An aspartate on a helix of the bacterial killer suppression protein lay where two kinds of surface met, with charged side chains on one hand and a patch of alanine, leucine and proline on the other. A 66-residue minibinder was modelled across both.

Target sequence: MDIIFKTKKFQKLCNSEVELIKKFGKTCARKIRARLDDLQAAETLEALRTLPGRCHGLKGDRKNQLSLDVEQPLRLIFEPSNLDIKRKNDGGLDWSSVNEIRVIGVEDTHD

Starting binder sequence: MEESIEELEAELAALADDLGMSPELRRIFAKMARLARSGDGPRARRLRARLREYIAWLRRQRRARA

Predicted starting complex, target first:
């Protein structure tokens, strides 16, 4: 999929292995990069259902945002950036219609 | 001791067949392998390492089904 970043700050961070390790540590930085490589290699979001990282949608005010596990408790957060995103009859996101994503950042979740 | 990209691809294909993996997952492996062949730079080395991680992950999935 095509990947864009919400902020240039986070984009620059992900493009520097040294800075990513400095901020998140070696293990978390490796997982962040692995998730980004998976997302880039996938044709649509649907492919992420079967990959490591328990890709799933967020709830409430963050509906339409998605989470991938990195180093617990941290998650990689992203959203669809397609202009013509489709929904299923139940109102859920049609993951097979998503081929462009916007990376938001890495967040500590309380789950 | 390091496997060639061809050996990594063959192992991934065999594991994907054993586990009945989707065409989407197989295309991910094929794309990573194609990009890993294109040079010896940091990206190519990282993608080869990612393919080895997938092999380990799929072997764990196969053992869990036993």
């Amino acid at each position: 999929m095509d990947i864009i970043f919400k902020t240039k700050k986070f984009q620059k961070l992900c493009n520097s292995e040294v800075e990513l390790i400095k901020k998140f540590g070696k293990t978390c930085a490796r997982k962040i990069r692995a998730r980004l490589d998976d997302l880039q290699a996938a044709e649509t979001l649907e492919a992420l259902r079967t990959l490591p990282g328990r890709c799933h949608g967020l709830k409430g005010d963050r509906k339409n945002q998605l989470s991938l596990d990195v180093e617990q408790p941290l998650r990689l957060i992203f959203e669809p950036s397609n202009l013509d995103i489709k929904r299923k009859n139940d109102g859920g996101l049609d993951w097979s219609s998503v081929n462009e994503i916007r990376v938001i950042g890495v967040e500590d979740t309380h789950d | 001791m390091e496997e060639s990209i061809e050996e990594l691809e063959a192992e991934l294909a065999a594991l994907a067949d054993d586990l009945g993996m989707s065409p989407e997952l197989r295309r991910i492996f094929a794309k990573m392998a194609r990009l890993a062949r294109s040079g010896d730079g940091p990206r190519a080395r990282r993608l080869r390492a990612r393919l080895r991680e997938y092999i380990a992950w799929l072997r764990r999935q196969r053992r869990a089904r036993a």

All structures and effects described here were computed rather than measured, each effect being judged from a predicted interface.

The aspartate was target Asp38. From helix 3 of the binder, Arg50 formed a salt bridge with it and Tyr54 a hydrogen bond, while Arg46 and Glu53 paired with target Asp37 and Arg30. Helix 2 laid Leu25, Ile28 and Met32 along a surface that included target Ala41, Ala42 and Leu51. Each variant was made from the working design, meaning the best one so far, and compared with it.

## Variant 1: M32F

The swap M32F was predicted to weaken binding. Binder Met32 had rested against target Asp38 and Ala41, whereas the phenylalanine met Asp37 and Ala41. Binder Lys31 also lost its hydrogen bond to the backbone of target Gln40, and binder Tyr54 its packing against Asp38. The rigid ring may have displaced neighbours that flexible methionine accommodated.

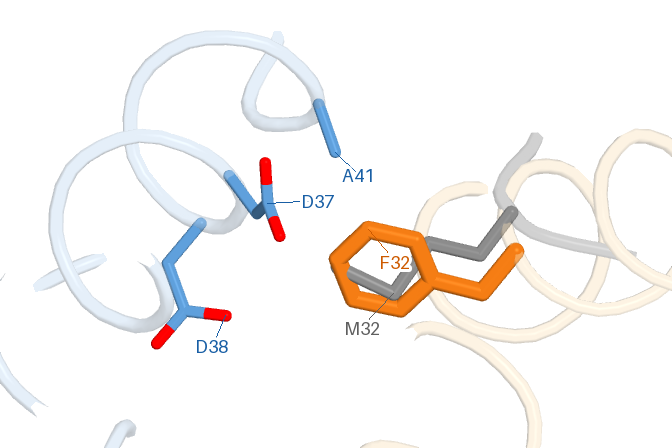
M32F is shown with the old side chain in gray, the new one in orange, and target Asp37, Asp38 and Ala41 in blue. These views use one predicted model apiece and draw its polar contacts as dashes; the text goes by what most predictions agree on, which may be fewer bonds.

## Variant 2: R46D

Predicted binding was greatly reduced by R46D. Binder Arg46 had lain alongside target Arg33, despite their like charges, and formed a salt bridge with Asp37. The variant could not be placed reliably on the target, but a likely cause was the exchange of attraction to Asp37 for repulsion.

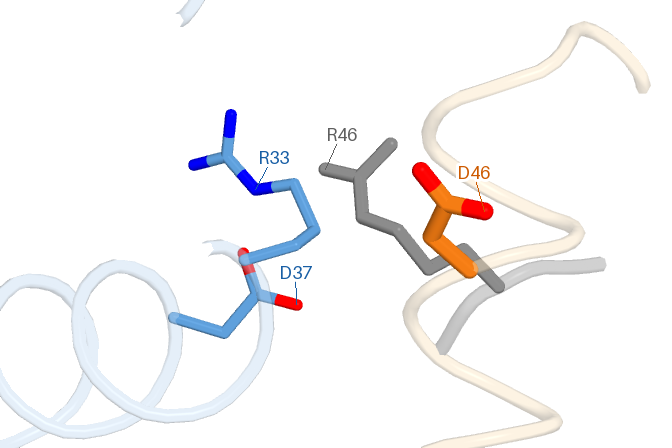
The R46D site is shown with target Arg33 and Asp37.

## Variant 3: R50T

R50T was expected to reduce affinity sharply. Binder Arg50 had reached across target Ala34, near the positive Arg35, to pair with Asp38. Threonine is short and uncharged, so it presumably forfeited that salt bridge, although no dependable model of the complex emerged.

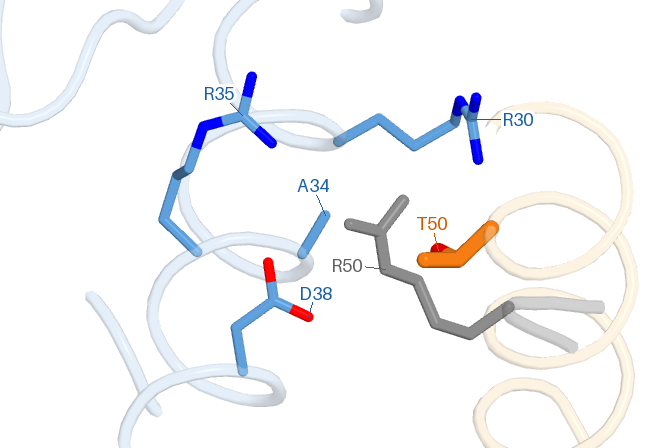
R50T appears beside target Arg30, Ala34, Arg35 and Asp38.

## Variant 4: I28Y

On helix 2, I28Y was predicted to destabilize the complex severely. Binder Ile28 had nestled against target Ala41 and Ala42, and the tyrosine's contacts were uncertain. Burying a hydroxyl group without a hydrogen-bond partner is costly, and this largely nonpolar patch may have offered none within reach.

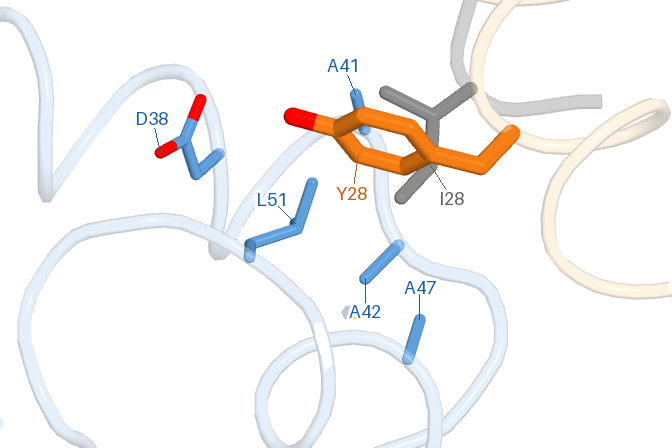
I28Y is drawn among target Asp38, Ala41, Ala42, Ala47 and Leu51.

## Variant 5: Y54K

With Y54K, predicted binding was much reduced. Binder Tyr54 had hydrogen-bonded to target Asp38 while also pressing against Leu51 and Pro52. Lysine could in principle pair with an aspartate, yet the variant found no convincing position. A positive charge apparently could not substitute for the broad aromatic ring and its hydroxyl.

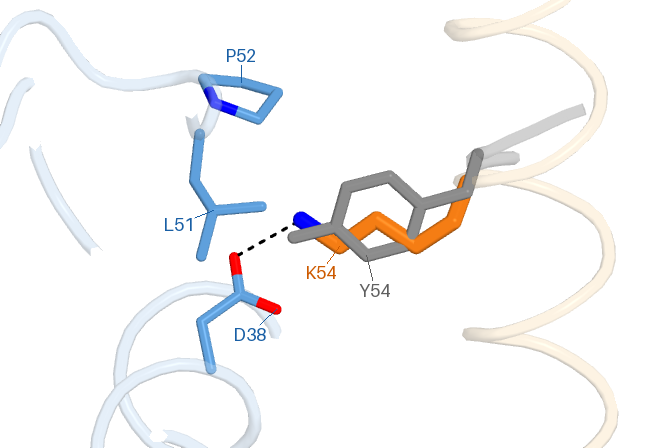
Target Asp38, Leu51 and Pro52 are shown around Y54K.

## Variant 6: R46Y

R46Y was predicted to weaken binding greatly. Tyrosine might have stacked against target Arg33 as binder Arg46 had, but it could not form the salt bridge with Asp37. The binding geometry was unresolved, though this result and R46D together suggested a need for positive charge here.

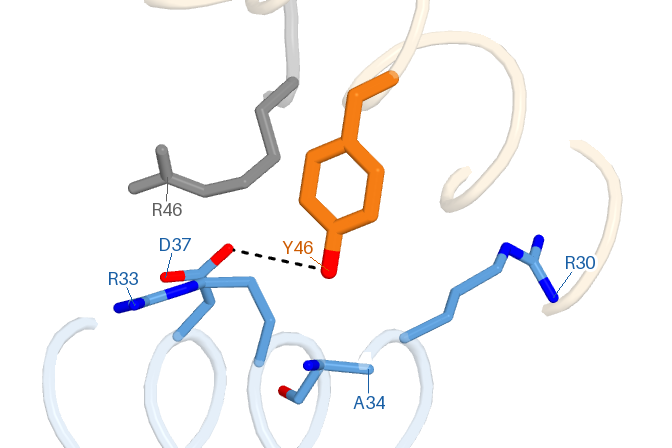
R46Y is shown near target Arg30, Arg33, Ala34 and Asp37.

## Variant 7: R50M

The R50M swap was expected to reduce affinity by a large margin. Methionine kept much of the length with which binder Arg50 had covered target Ala34, but none of the charge that engaged Asp38. Its own contacts could not be established; nonpolar reach alone seemed insufficient.

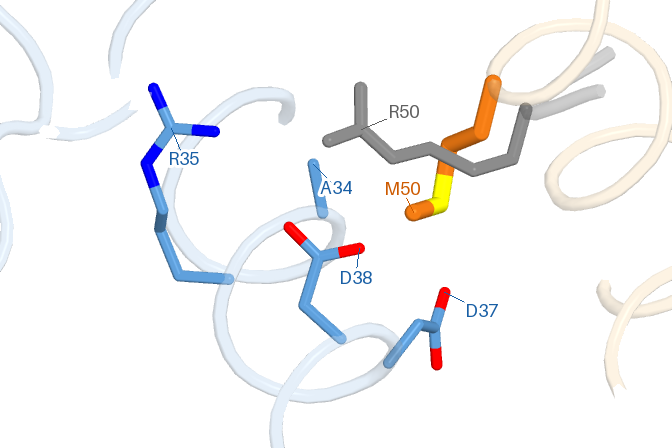
R50M appears with target Ala34, Arg35, Asp37 and Asp38.

## Variant 8: Y54H

Y54H was predicted to destabilize the complex strongly. The binder's histidine still hydrogen-bonded to target Asp38 and touched Pro52, but it lacked tyrosine's close packing against Asp38 and Leu51. The hydrogen bond was therefore probably only part of what the larger ring supplied.

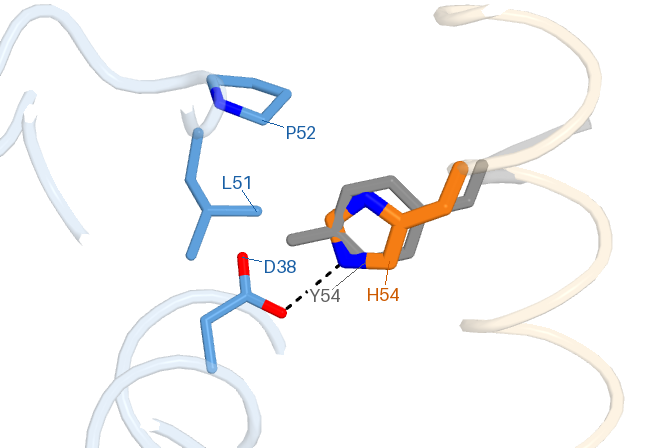
Y54H is drawn beside target Asp38, Leu51 and Pro52.

## Variant 9: R50K

For R50K, predicted binding was steeply reduced. Lysine preserved the charge that binder Arg50 had presented to target Asp38, yet no reliable arrangement of the complex was found. Arginine's longer reach and flat guanidinium group, which suits a carboxylate well, may have mattered beyond charge alone.

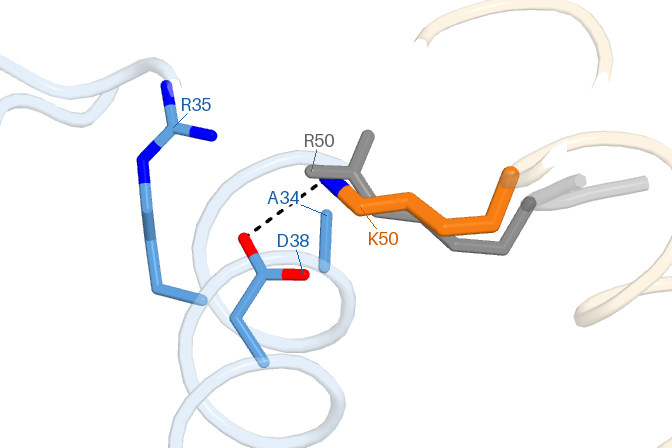
The R50K site is shown with target Ala34, Arg35 and Asp38.

## Variant 10: Y54N

Y54N was expected to reduce affinity markedly. Asparagine can form hydrogen bonds, but was probably too short to span target Asp38, Leu51 and Pro52 as binder Tyr54 had; the model was too uncertain to confirm this. The starting sequence remained the working design.

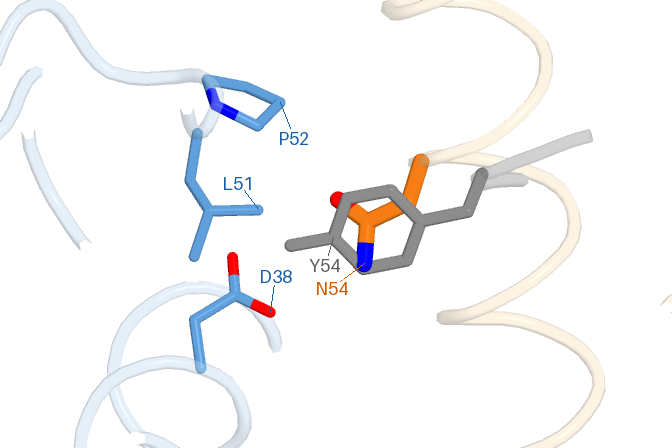
Y54N appears alongside target Asp38, Leu51 and Pro52.

## Variant 11: P42K

P42K was predicted to stabilize the complex. Binder Pro42, early in helix 3, had made no consistent contact with the target, whereas lysine formed a salt bridge with target Glu17. Binder Ile28 also gained contact with target Ala47. The added charge pair was the likeliest cause, although removing proline may also have adjusted the helix. P42K entered the working design.

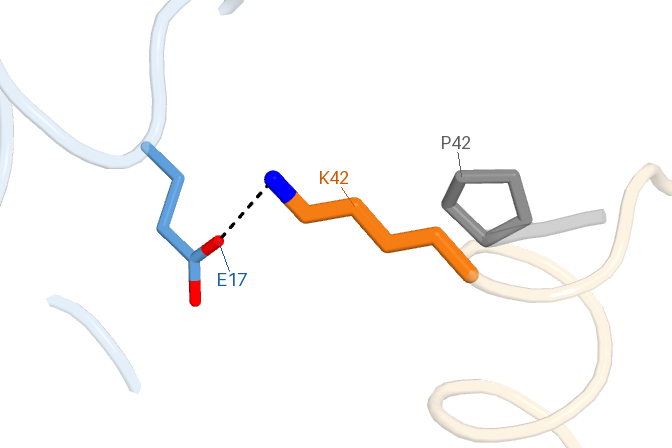
P42K is shown with target Glu17.

## Variant 12: M32F with Lys42 present

Repeated in the new working design, M32F was predicted to weaken binding severely. Here binder Met32 had touched target Asp37. Phenylalanine kept that contact and added Ala41, but binder Ile28 lost contact with target Ala47. As before, the ring seemed to fit only at its neighbours' expense, and methionine was retained.

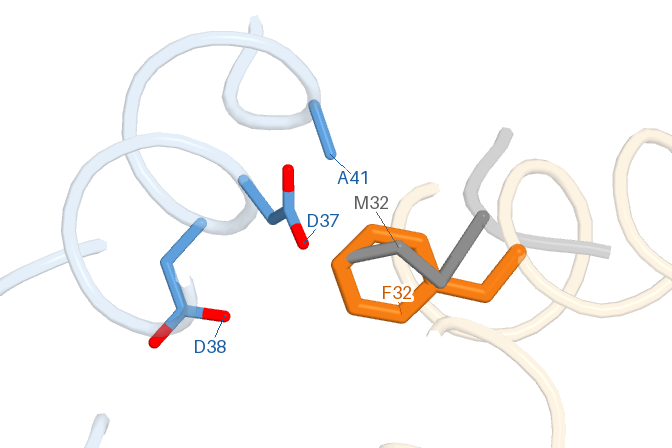
M32F is drawn with target Asp37, Asp38 and Ala41.

## Variant 13: L25V

Predicted binding was improved by L25V. On binder helix 2, leucine had leaned on target Leu51, and the smaller valine met the adjacent loop residue Thr50 instead. Binder Tyr54 also lost contact with Leu51. These changes did not readily explain the gain. Val25 joined Lys42 in the working design.

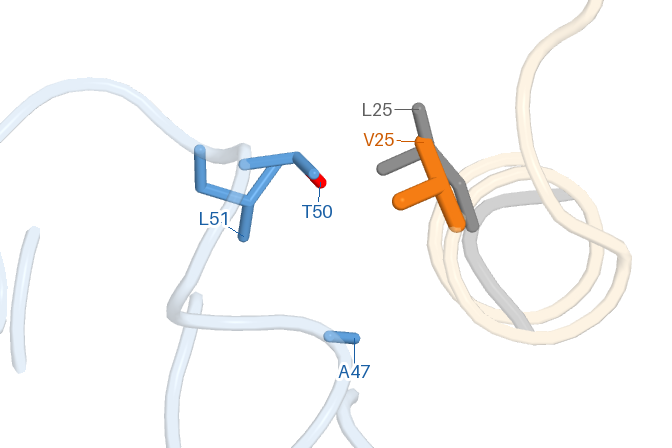
L25V appears near target Ala47, Thr50 and Leu51.

## Variant 14: R50S

R50S was predicted to destabilize the complex. Serine only grazed target Ala34 and lost arginine's salt bridge with Asp38. Binder Ile28, Leu47 and Glu53 parted from target Leu51, Asp37 and Arg30, respectively. Meanwhile, binder Glu24 gained hydrogen bonds to target Thr44 but approached the like-charged Glu43. The pattern suggested that the binder had shifted without its arginine, and the swap was not kept.

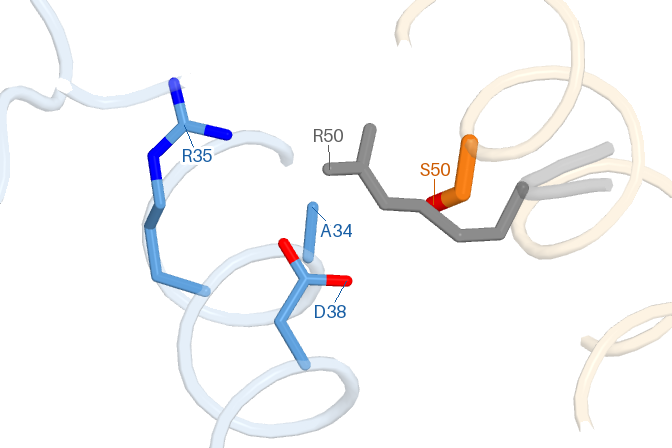
Target Ala34, Arg35 and Asp38 are shown around R50S.

## Variant 15: I28F

I28F was expected to enhance affinity. Binder Ile28 had by now contacted target Ala41, Ala42, Ala47 and Leu51; phenylalanine exchanged Ala47 for Asp38 and kept the rest. Binder Val25 gained contact with target Leu51, and binder Leu35 with Gln40 and Ala41, while binder Met32 and Trp57 left target Asp37 and Thr50, respectively.

The ring probably filled the nonpolar patch more fully. That pointed to the hydroxyl rather than bulk as the difficulty in I28Y, although the two swaps were made in different backgrounds. Phe28 was carried forward.

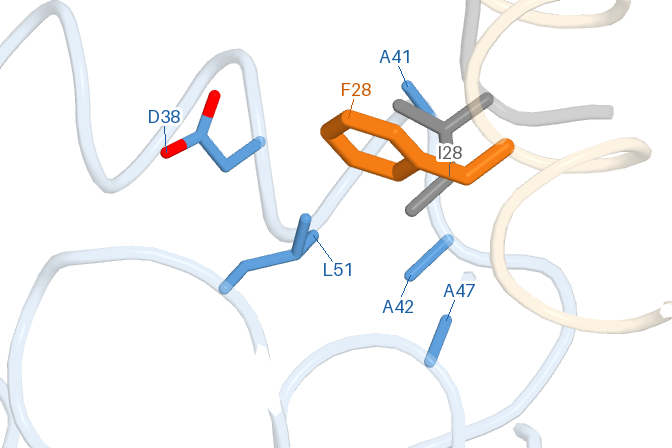
I28F is drawn among target Asp38, Ala41, Ala42, Ala47 and Leu51.

## Variant 16: M32K

With M32K, predicted binding was greatly reduced. Binder Met32 had sat against target Ala41, whereas lysine formed a salt bridge with Asp38. Binder Glu24 moved from target Glu46 toward the similarly negative Glu43 and hydrogen-bonded to the Thr44 backbone, while binder Val25 and Arg27 lost packing against target Leu51 and Glu43, respectively. With Asp38 already engaged, the new pair may not have repaid the cost of stripping water from lysine. The swap was discarded.

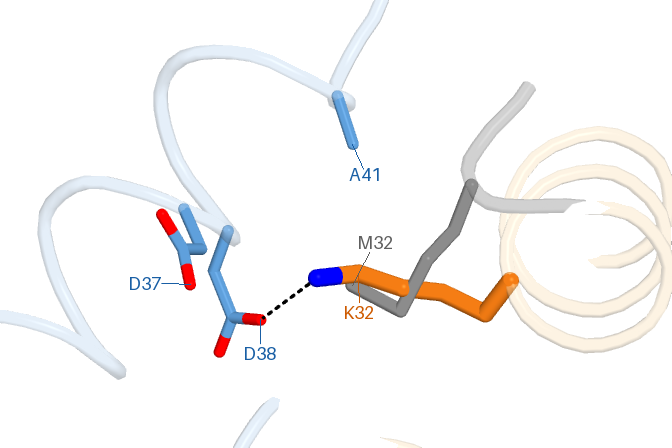
M32K appears with target Asp37, Asp38 and Ala41.

## The resulting design

The best design carried L25V+I28F+P42K, and its predicted binding was greatly improved over the start. Its interface was modelled with confidence and also included a hydrogen bond from binder Arg43 to target Gln40.

Final binder sequence: MEESIEELEAELAALADDLGMSPEVRRFFAKMARLARSGDGKRARRLRARLREYIAWLRRQRRARA

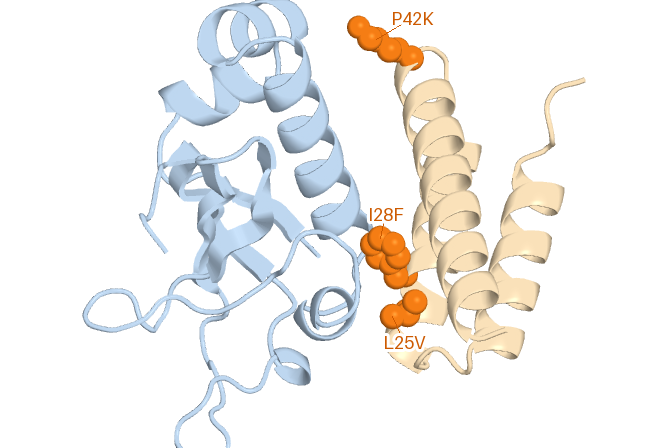
The whole final complex is shown with the target in pale blue, the binder in pale orange and the side chains changed by L25V+I28F+P42K as orange spheres.

On binder helix 3, the predictions favored positive side chains facing the target's acids: Lys42 for Glu17, Arg46 for Asp37 and Arg50 for Asp38. They also favored Tyr54, which combined a hydrogen bond to target Asp38 with ring packing against Pro52. On helix 2 they preferred nonpolar side chains of suitable shape, with a small valine at 25, phenylalanine at 28 over the target's alanine patch, and flexible methionine at 32.

The changes to avoid, by the same predictions, were removing the positive charge at binder position 46, replacing Arg50 even with lysine, and giving position 54 a smaller or nonaromatic side chain. Tyrosine at 28 was also disfavored, as were phenylalanine and lysine at 32, where even a new salt bridge did not make up for losing methionine.